The target was a DNA-binding transcriptional regulator with an XRE-family HTH domain, from Pseudomonadota.

Target sequence: MKPRTLTADERETALMALLRQLIQGNLTEGQLLRTLRREVLSLSQGDYADLVGISRRTLSDIERDTGNASLATMNRVFRPLGLRVGVLPRQPALLGRLLAEDGKQIEPTKKGN

Starting antibody Fv, with heavy (HC) and light (LC) chains each numbered sequentially: VH: QVQLVQSGAEVKKPGASVKVSCKASGYTLVDNIMHWVRQAPGQGLEWMGRINRDDGYIKYAPRLQDRVTMTRDTSTSTVYMELSSLRSEDTAVYYCAREDEDGIKYWGQGTTVTVSS VL: DVVMTQSPLSLPVTLGQPASISCKSSQSLSLGFPFMFLNWFQQRPGQSPRRLIYWEKDISSGVPDRFSGSGSGTDFTLKISRVEAEDVGVYYCMQDVQDLDTFGQGTRLEIK

Co-folded model of the target and the binder:
């Protein structure tokens, strides 16, 4: 019996909690990736590297926040998690305003057009 | 904007090898994965494998792994697919395809390879 | 390998009428998040394939909104709300949830 089988809702909740830590500066992108791979998906580095089409060494470097991964590679490793690398405001006040919104949610970016 | 231009048609005898090229042009800085997909006459699409042009990662379809070799030349933005020990059932149109951030999106024009005695 | 099975394999349709193509996978196309790694491609006569839909239901750039995708579990559907003459061709589903991509057999859409 696998002791860490998560439901889809539990996986989404874990994802949101980790993203919040990332935005707060309490996680790096590499730490986020490693945690989601290990703790949420229960995939080895080898299996995950095969899934995303990169070498195991490249994945290891990304998870340790080393190496020279391109933006394309970073987006590729986050794709199975439904994530992409983007830009956020540097100023905490602006970031706070963005996240609070004036009573509205930010519309998802529509692909195409 | 993104174009994939493949080498011309080939006629080969059984037992020979064929090497098809696929050159990428147009600007995209986020596309590192190239696929090869073939289509026999009147048949469906068969995935052959993929190559990561950035770090050299390669995955071949298990059915073809003993006969297919994929390589890259980053200086010319070209990938190659070589299929050895050709058989008549290898007669097909061979496509290269390139990912955008969401998966396979851009396709070359196809290269017809005919294997006949 | 994940096996993708399409039905029907041949689909004659009257212009202006809806069309529906089924694709079934031999295993889940999800990693436990609410997205499915299922793509739809169109191949018009004499042309290279063209992506229509990715992630089960997200419409690719430049694709008309009369195309839609849906799914549940291992069962996926491509719908065309009103078939036009330019929609003639073969439609393929494809999964990319694992390190090996696989296509369905194709569904040939023809105007009757």
């Amino acid at each position: 019996m696998k002791p860490r089988t998560l439901t889809a809702d539990e996986r989404e909740t874990a994802l949101m909690a980790l993203l919040r830590q990332l935005i707060q500066g309490n996680l790096t992108e590499g730490q986020l990736l490693r945690t989601l791979r290990r703790e949420v998906l229960s995939l080895s580095q080898g299996d995950y590297a095969d899934l995303v089409g990169i070498s195991r060494r490249t994945l290891s470097d990304i998870e340790r926040d080393t190496g020279n991964a391109s933006l394309a590679t970073m987006n590729r490793v986050f794709r199975p998690l439904g994530l992409r690398v983007g830009v956020l405001p540097r100023q905490p006040a602006l970031l706070g305003r963005l996240l609070a919104e004036d009573g509205k949610q930010i519309e998802p970016t529509k692909k195409g057009n | 904007q993104v174009q994939l231009v493949q080498s011309g048609a080939e006629v080969k005898k059984p037992g020979a090898s064929v090497k098809v090229s696929c050159k990428a042009s147009g600007y995209t800085l986020v596309d590192n994965i190239m696929h090869w997909v073939r289509q026999a006459p009147g048949q469906g699409l068969e995935w052959m494998g993929r190559i990561n042009r950035d770090d050299g990662y390669i995955k071949y379809a298990p059915r073809l792994q003993d006969r297919v070799t994929m390589t890259r030349d980053t200086s010319t933005s070209t990938v190659y697919m070589e299929l050895s020990s050709l058989r008549s059932e290898d007669t097909a149109v061979y496509y290269c395809a390139r990912e955008d951030e969401d998966g396979i999106k851009y396709w070359g024009q196809g290269t017809t390879v005919t294997v006949s005695s | 390998d994940v096996v993708m099975t399409q039905s029907p394999l041949s689909l004659p349709v009257t212009l202006g009428q809806p069309a529906s193509i089924s694709c079934k996978s031999s295993q889940s196309l999800s990693l436990g998040f609410p997205f499915m790694f299922l793509n739809w491609f169109q191949q018009r006569p004499g042309q290279s394939p063209r992506r229509l839909i990715y992630w089960e239901k997200d419409i690719s750039s430049g694709v008309p909104d009369r195309f839609s995708g849906s799914g549940s579990g291992t069962d996926f559907t491509l719908k065309i709300s009103r078939v036009e003459a330019e929609d003639v061709g073969v439609y393929y589903c494809m999964q990319d949830v694992q390190d090996l991509d696989t296509f369905g057999q194709g569904t040939r859409l023809e105007i009757k």

All structures and binding changes came from a model's predictions, and none was measured.

## Variant 1

We began with HC D31F/G103E and LC L31E, and predicted affinity was far lower than for the starting design. LC L31 had packed against target P80, so a charge there may have spoiled a nonpolar contact. The model could not place this variant reliably, and the start remained the current lead.

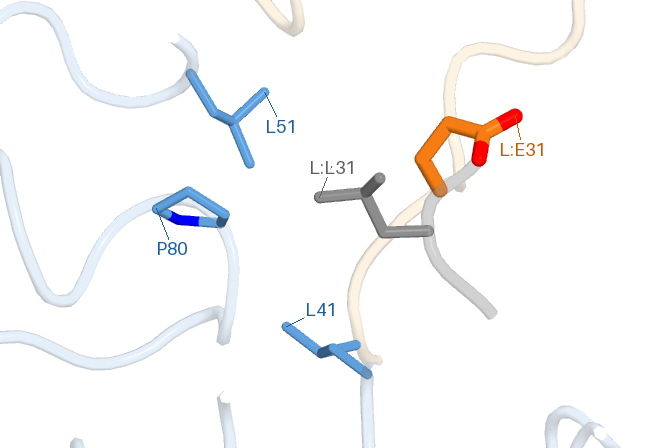
LC L31E beside target L41, L51 and P80, with the old side chain gray, the new one orange and target residues blue. Throughout, dashed lines are the polar contacts of just the one model drawn; some don't hold up in repeat predictions, and the text doesn't count them.

## Variant 2

Next came HC N52W with LC G32Q/F35G, expected to be a much weaker binder. HC N52 had hydrogen-bonded to the backbone of target G53, and LC F35 had covered target L81 and G82. The new interface was uncertain, but tryptophan plausibly crowded the first site while glycine left the second bare.

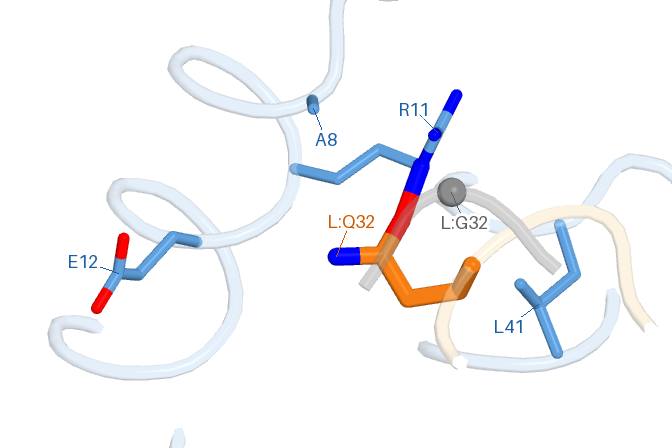
LC G32Q near target A8, R11, E12 and L41.

## Variant 3

HC D31R with LC I59R/D99E was computed to be strongly unfavorable. The first two positions had only grazed the target, and glutamate preserved the negative charge that LC D99 had held near target D50. Without a dependable structure, the contacts did not explain the loss.

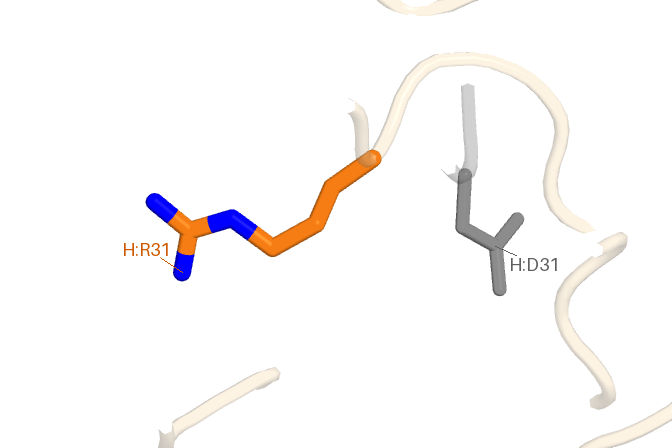
HC D31R, with no target residue near enough to draw.

## Variant 4

For HC I33T with LC F33Y/F35Y, predicted affinity was lower. HC I33 had rested on target R76, and LC F33 among target R11, L15, L41 and L81. All three mutations added hydroxyls, perhaps costly to bury, though no clear binding mode emerged.

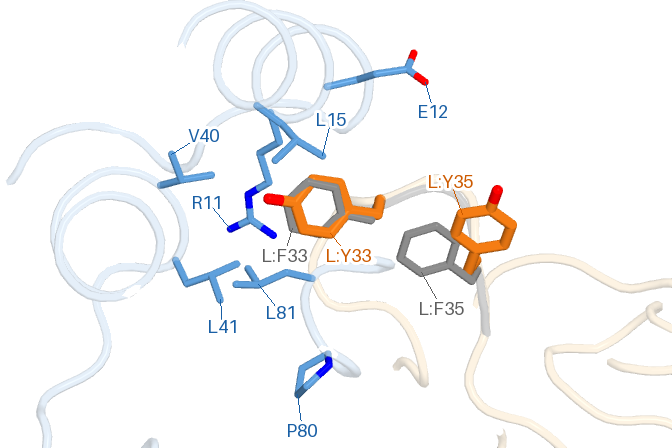
LC F33Y/F35Y with target R11, L15, L41 and L81.

## Variant 5

HC Y57K with LC F33Y/S61G was far less likely to bind, by the model. Consider what HC Y57 had done: it hydrogen-bonded to target D50 and lay across D50, G53 and I54. Lysine probably could not replace that broad ring, although its own contacts were unresolved.

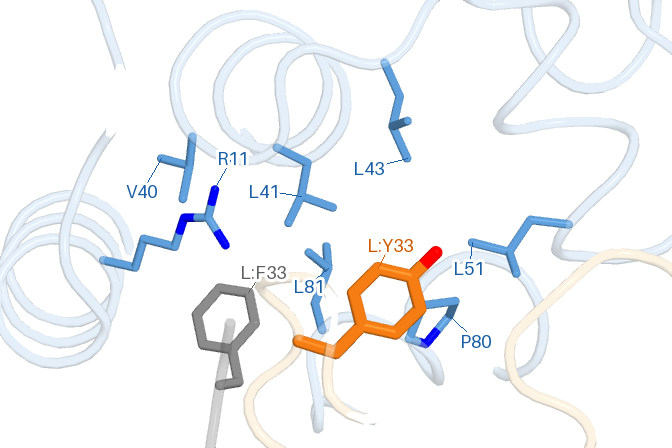
LC F33Y, overlaid on the current lead's pose, near target R11, L41 and L81.

## Variant 6

HC V30D/N52H with LC F35Q was predicted to be harmful. HC V30 had merely brushed target A72. The likelier costs were HC N52's hydrogen bond and LC F35's aromatic packing, but the modelled complex was too uncertain to confirm either.

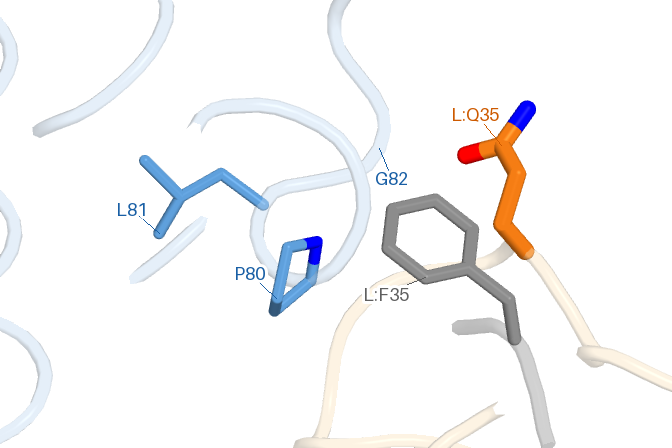
LC F35Q beside target P80, L81 and G82.

## Variant 7

With HC I33L and LC F37H/D99A, predicted affinity was higher. HC L33 still packed on target R76 and now reached G53, while LC H37 kept the contact with target P80. LC A99 stayed against target D50 without the negative charge, and HC K59 gained a salt bridge to that same aspartate. The backbones of HC D100 and E101 also bonded to target R79.

Relief of repulsion was a plausible explanation, though no mutation was tested alone. This became the current lead.

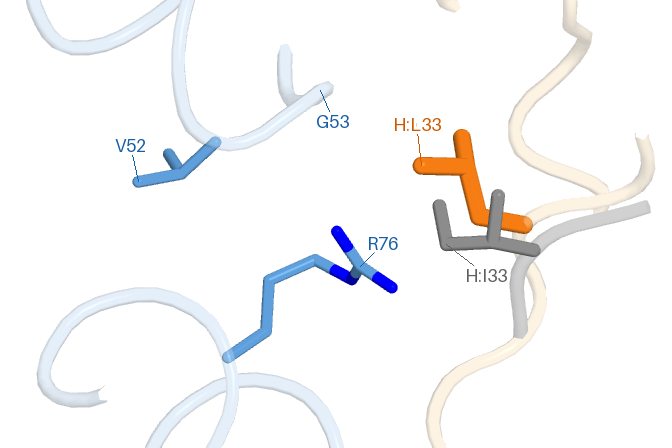
HC I33L with target V52, G53 and R76.

## Variant 8

HC E99Q/D102H, both in CDR-H3, was computed to be favorable. Notice the trade: HC Q99 gave up salt bridges to target R76 and R79, and the backbone bond to R79 from HC D100 gave way to one from HC H102. Elsewhere, HC N32 bonded to target R76, and HC D55 settled against target I54 and S55. Those gains may have outweighed the losses. Both mutations were carried forward.

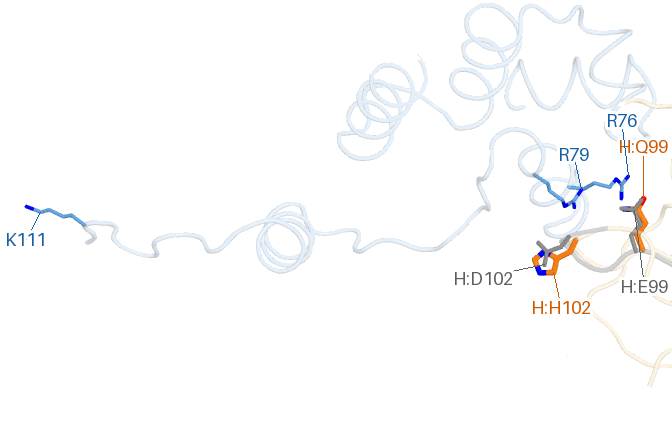
HC E99Q/D102H with target R76, R79 and K111.

## Variant 9

Predicted affinity fell sharply with HC H102Q and LC G32E/A99E. In the current lead, LC G32's backbone had bonded to target R11, and LC A99 had touched target D50. The model found no convincing fit, but returning an acid beside D50 could have restored the repulsion.

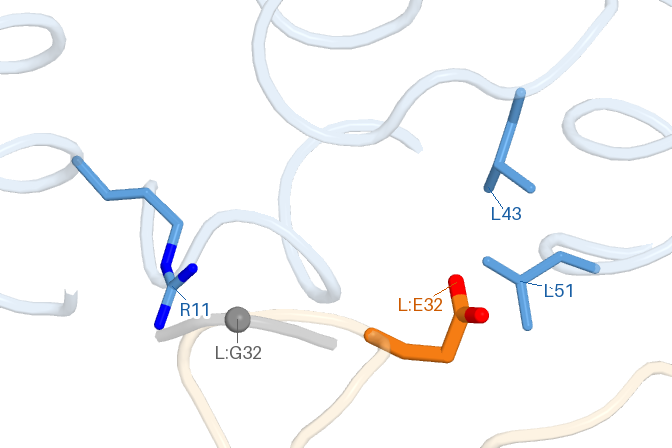
LC G32E, overlaid on the current lead's pose, near target R11, L43 and L51.

## Variant 10

HC N32L/L33P with LC G32L was expected to bind much more weakly. Leucine could not reproduce a side-chain hydrogen bond like HC N32's to target R76. Adding proline and removing glycine may also have distorted both CDR1 loops, though the resulting geometry was unreliable.

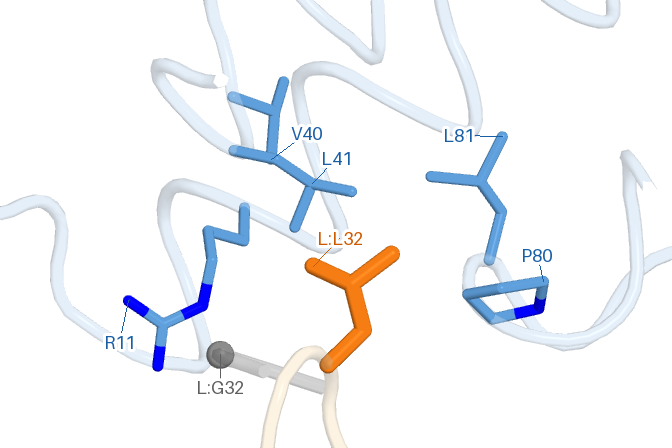
LC G32L, overlaid on the current lead's pose, near target R11, V40 and L41.

## Variant 11

HC D31S/E101I/H102D was predicted to be very harmful. At target R76, HC S31 made a hydrogen bond in place of a salt bridge, and HC N32 lost its bond. HC I101 packed on target N75, giving up the backbone bond to R79. HC D102 gained a salt bridge with R79, apparently too little to compensate.

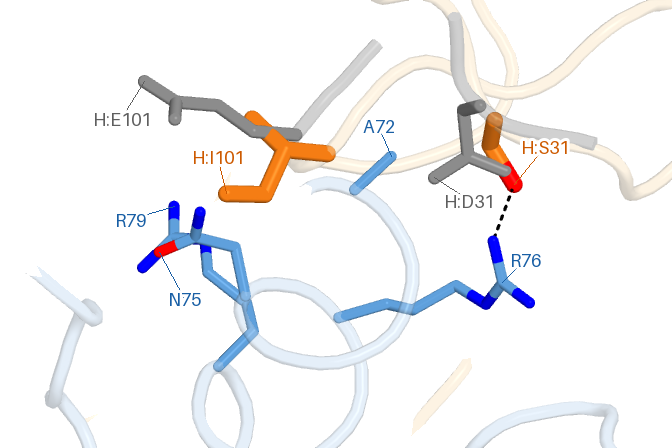
HC D31S/E101I with target A72, N75, R76 and R79.

## Variant 12

The model made HC K59Y with LC F35I/A99K less likely to bind. The salt bridge to target D50 moved from HC K59 to LC K99, while HC Y59 made no lasting contact. LC I35 touched only target G82, where phenylalanine had also covered P80 and L81. The relocated bridge seemingly could not offset the lost packing.

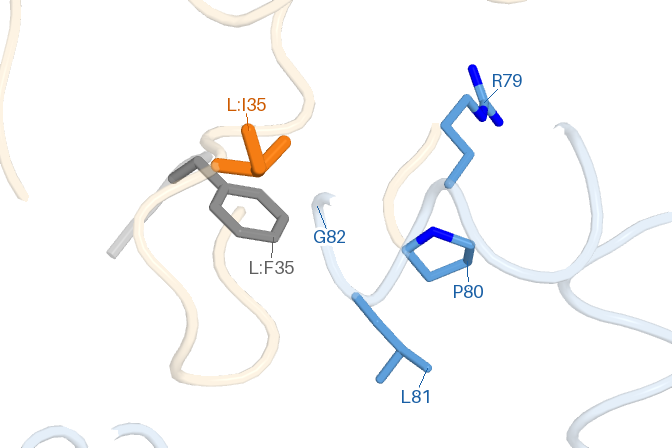
LC F35I beside target R79, P80, L81 and G82.

## Variant 13

HC R50Y/K59S with LC F35L was computed to be highly unfavorable. HC R50 had bonded to the backbone of target D50 and L51, and HC K59 had paired with D50's charge. Removing both positive side chains probably hurt, although the variant could not be positioned with confidence.

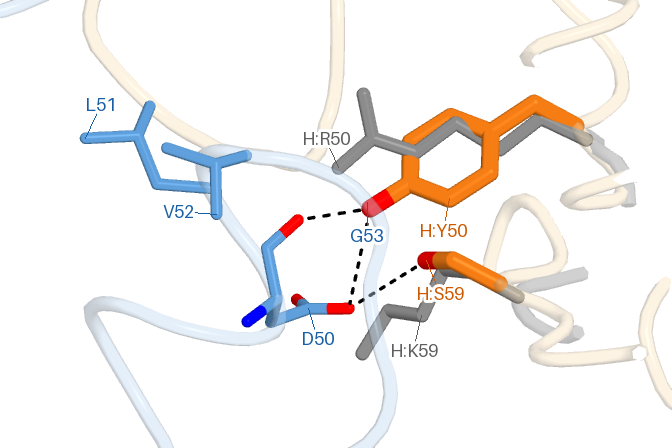
HC R50Y/K59S with target D50, L51, V52 and G53.

## Variant 14

HC D31S/Q99E with LC P34N was expected to be a stronger binder. HC S31 lost the salt bridge to target R76, but the restored HC E99 bridged both R76 and R79. Where proline had made no stable contact, LC N34 hydrogen-bonded to target D9 and E12. HC L29 also gained contacts with target L71 and N75, and HC N32 switched from target R76 to T73.

Both removing and restoring HC E99 had now accompanied predicted gains, so its own contribution remained unclear. This variant became the current lead.

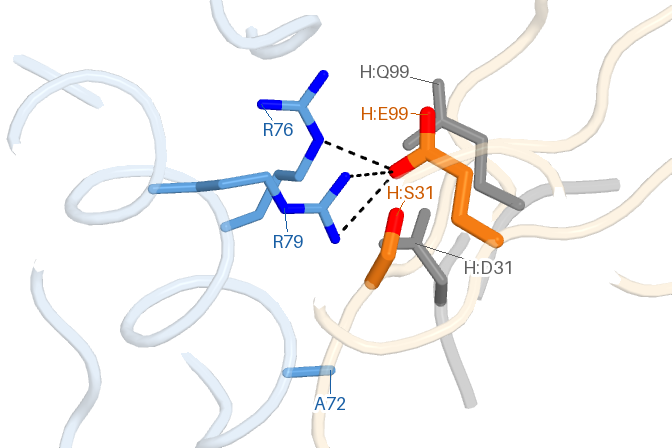
HC D31S/Q99E with target A72, R76 and R79.

## Variant 15

For HC E99L with LC F35P/Y54M, predicted affinity was far lower. Leucine could not pair with target R76 and R79, and proline removed the aromatic ring from target L81 and G82. Either might have mattered, but there was no trustworthy structure to inspect.

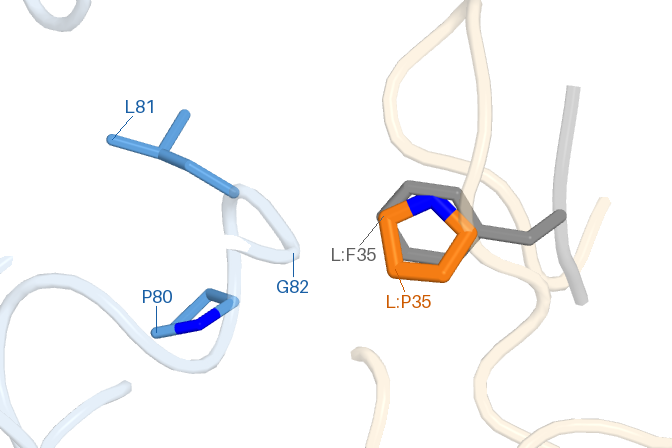
LC F35P beside target P80, L81 and G82.

## Variant 16

HC L29I/G103E was predicted to be harmful. HC I29 kept leucine's contacts with target L71, A72 and N75, and HC E103, like glycine, only skimmed target R79. HC N32 lost its bond to target T73 while HC H102 gained one to R79, leaving no clear explanation.

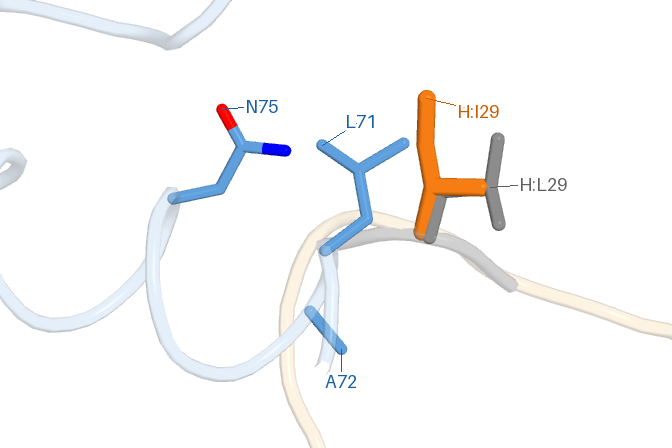
HC L29I with target L71, A72 and N75.

## Variant 17

HC N32S with LC S61L/V97L was much less likely to bind, by the model. HC S32 kept the bond to target T73, LC L61 gained packing on target K111, and LC L97 remained at the fringe. LC N34 lost its bond to target D9, but with new bonds elsewhere, the contacts hardly accounted for so large a drop.

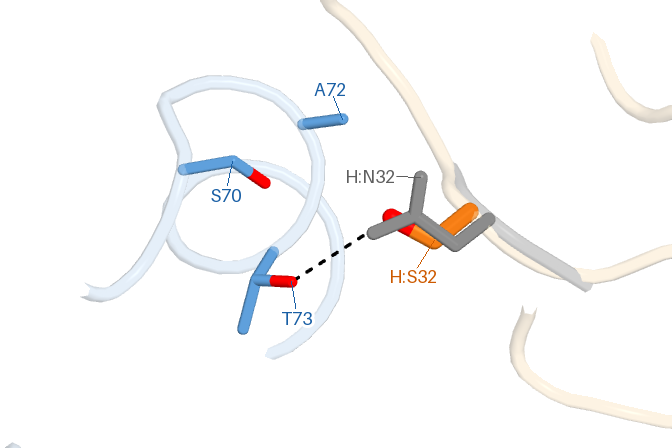
HC N32S with target S70, A72 and T73.

## What the predictions favored

The best design overall was variant 14, with far higher predicted affinity than the start. It carried HC D31S/I33L/D102H and LC P34N/F37H/D99A.

Final sequence: VH: QVQLVQSGAEVKKPGASVKVSCKASGYTLVSNLMHWVRQAPGQGLEWMGRINRDDGYIKYAPRLQDRVTMTRDTSTSTVYMELSSLRSEDTAVYYCAREDEHGIKYWGQGTTVTVSS VL: DVVMTQSPLSLPVTLGQPASISCKSSQSLSLGFNFMHLNWFQQRPGQSPRRLIYWEKDISSGVPDRFSGSGSGTDFTLKISRVEAEDVGVYYCMQDVQALDTFGQGTRLEIK

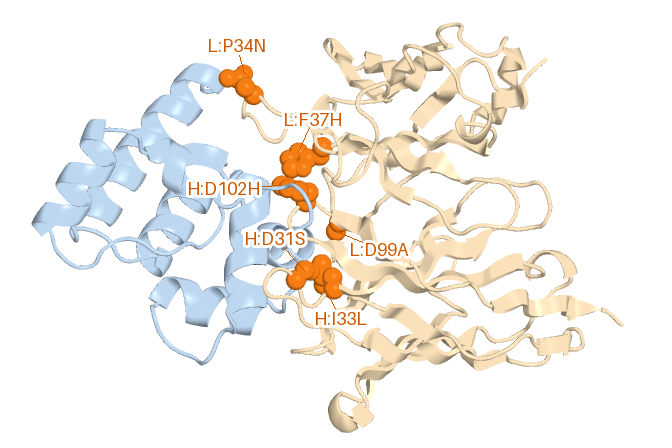
The final complex, with the target pale blue, the binder pale orange and side chains that differ from the start as orange spheres.

So what did this target want? Because mutations came in groups, the preferences were inferences. Around target D50 to T58, the predictions favored positive side chains at HC 50 and 59, an aromatic at HC 57, compact hydrogen-bonding residues at HC 52 and 55, and a small neutral one at LC 99.

Along target L71 to R79, they favored leucines at HC 29 and 33 and asparagine at HC 32. CDR-H3 met the target's arginines with backbone bonds and glutamates at HC 99 and 101, though glutamine also served at HC 99.

On the nonpolar patch of target L15, L41, P80 and L81, they favored leucine at LC 31 and phenylalanines at LC 33 and 35, interleaved with glycine at LC 32 and a hydrogen-bonding asparagine at LC 34.

The combinations to avoid, by the model, were those that put an acid beside target D50, stripped away its positive partners, enlarged LC G32 or replaced the rings of HC Y57, LC F33 and LC F35.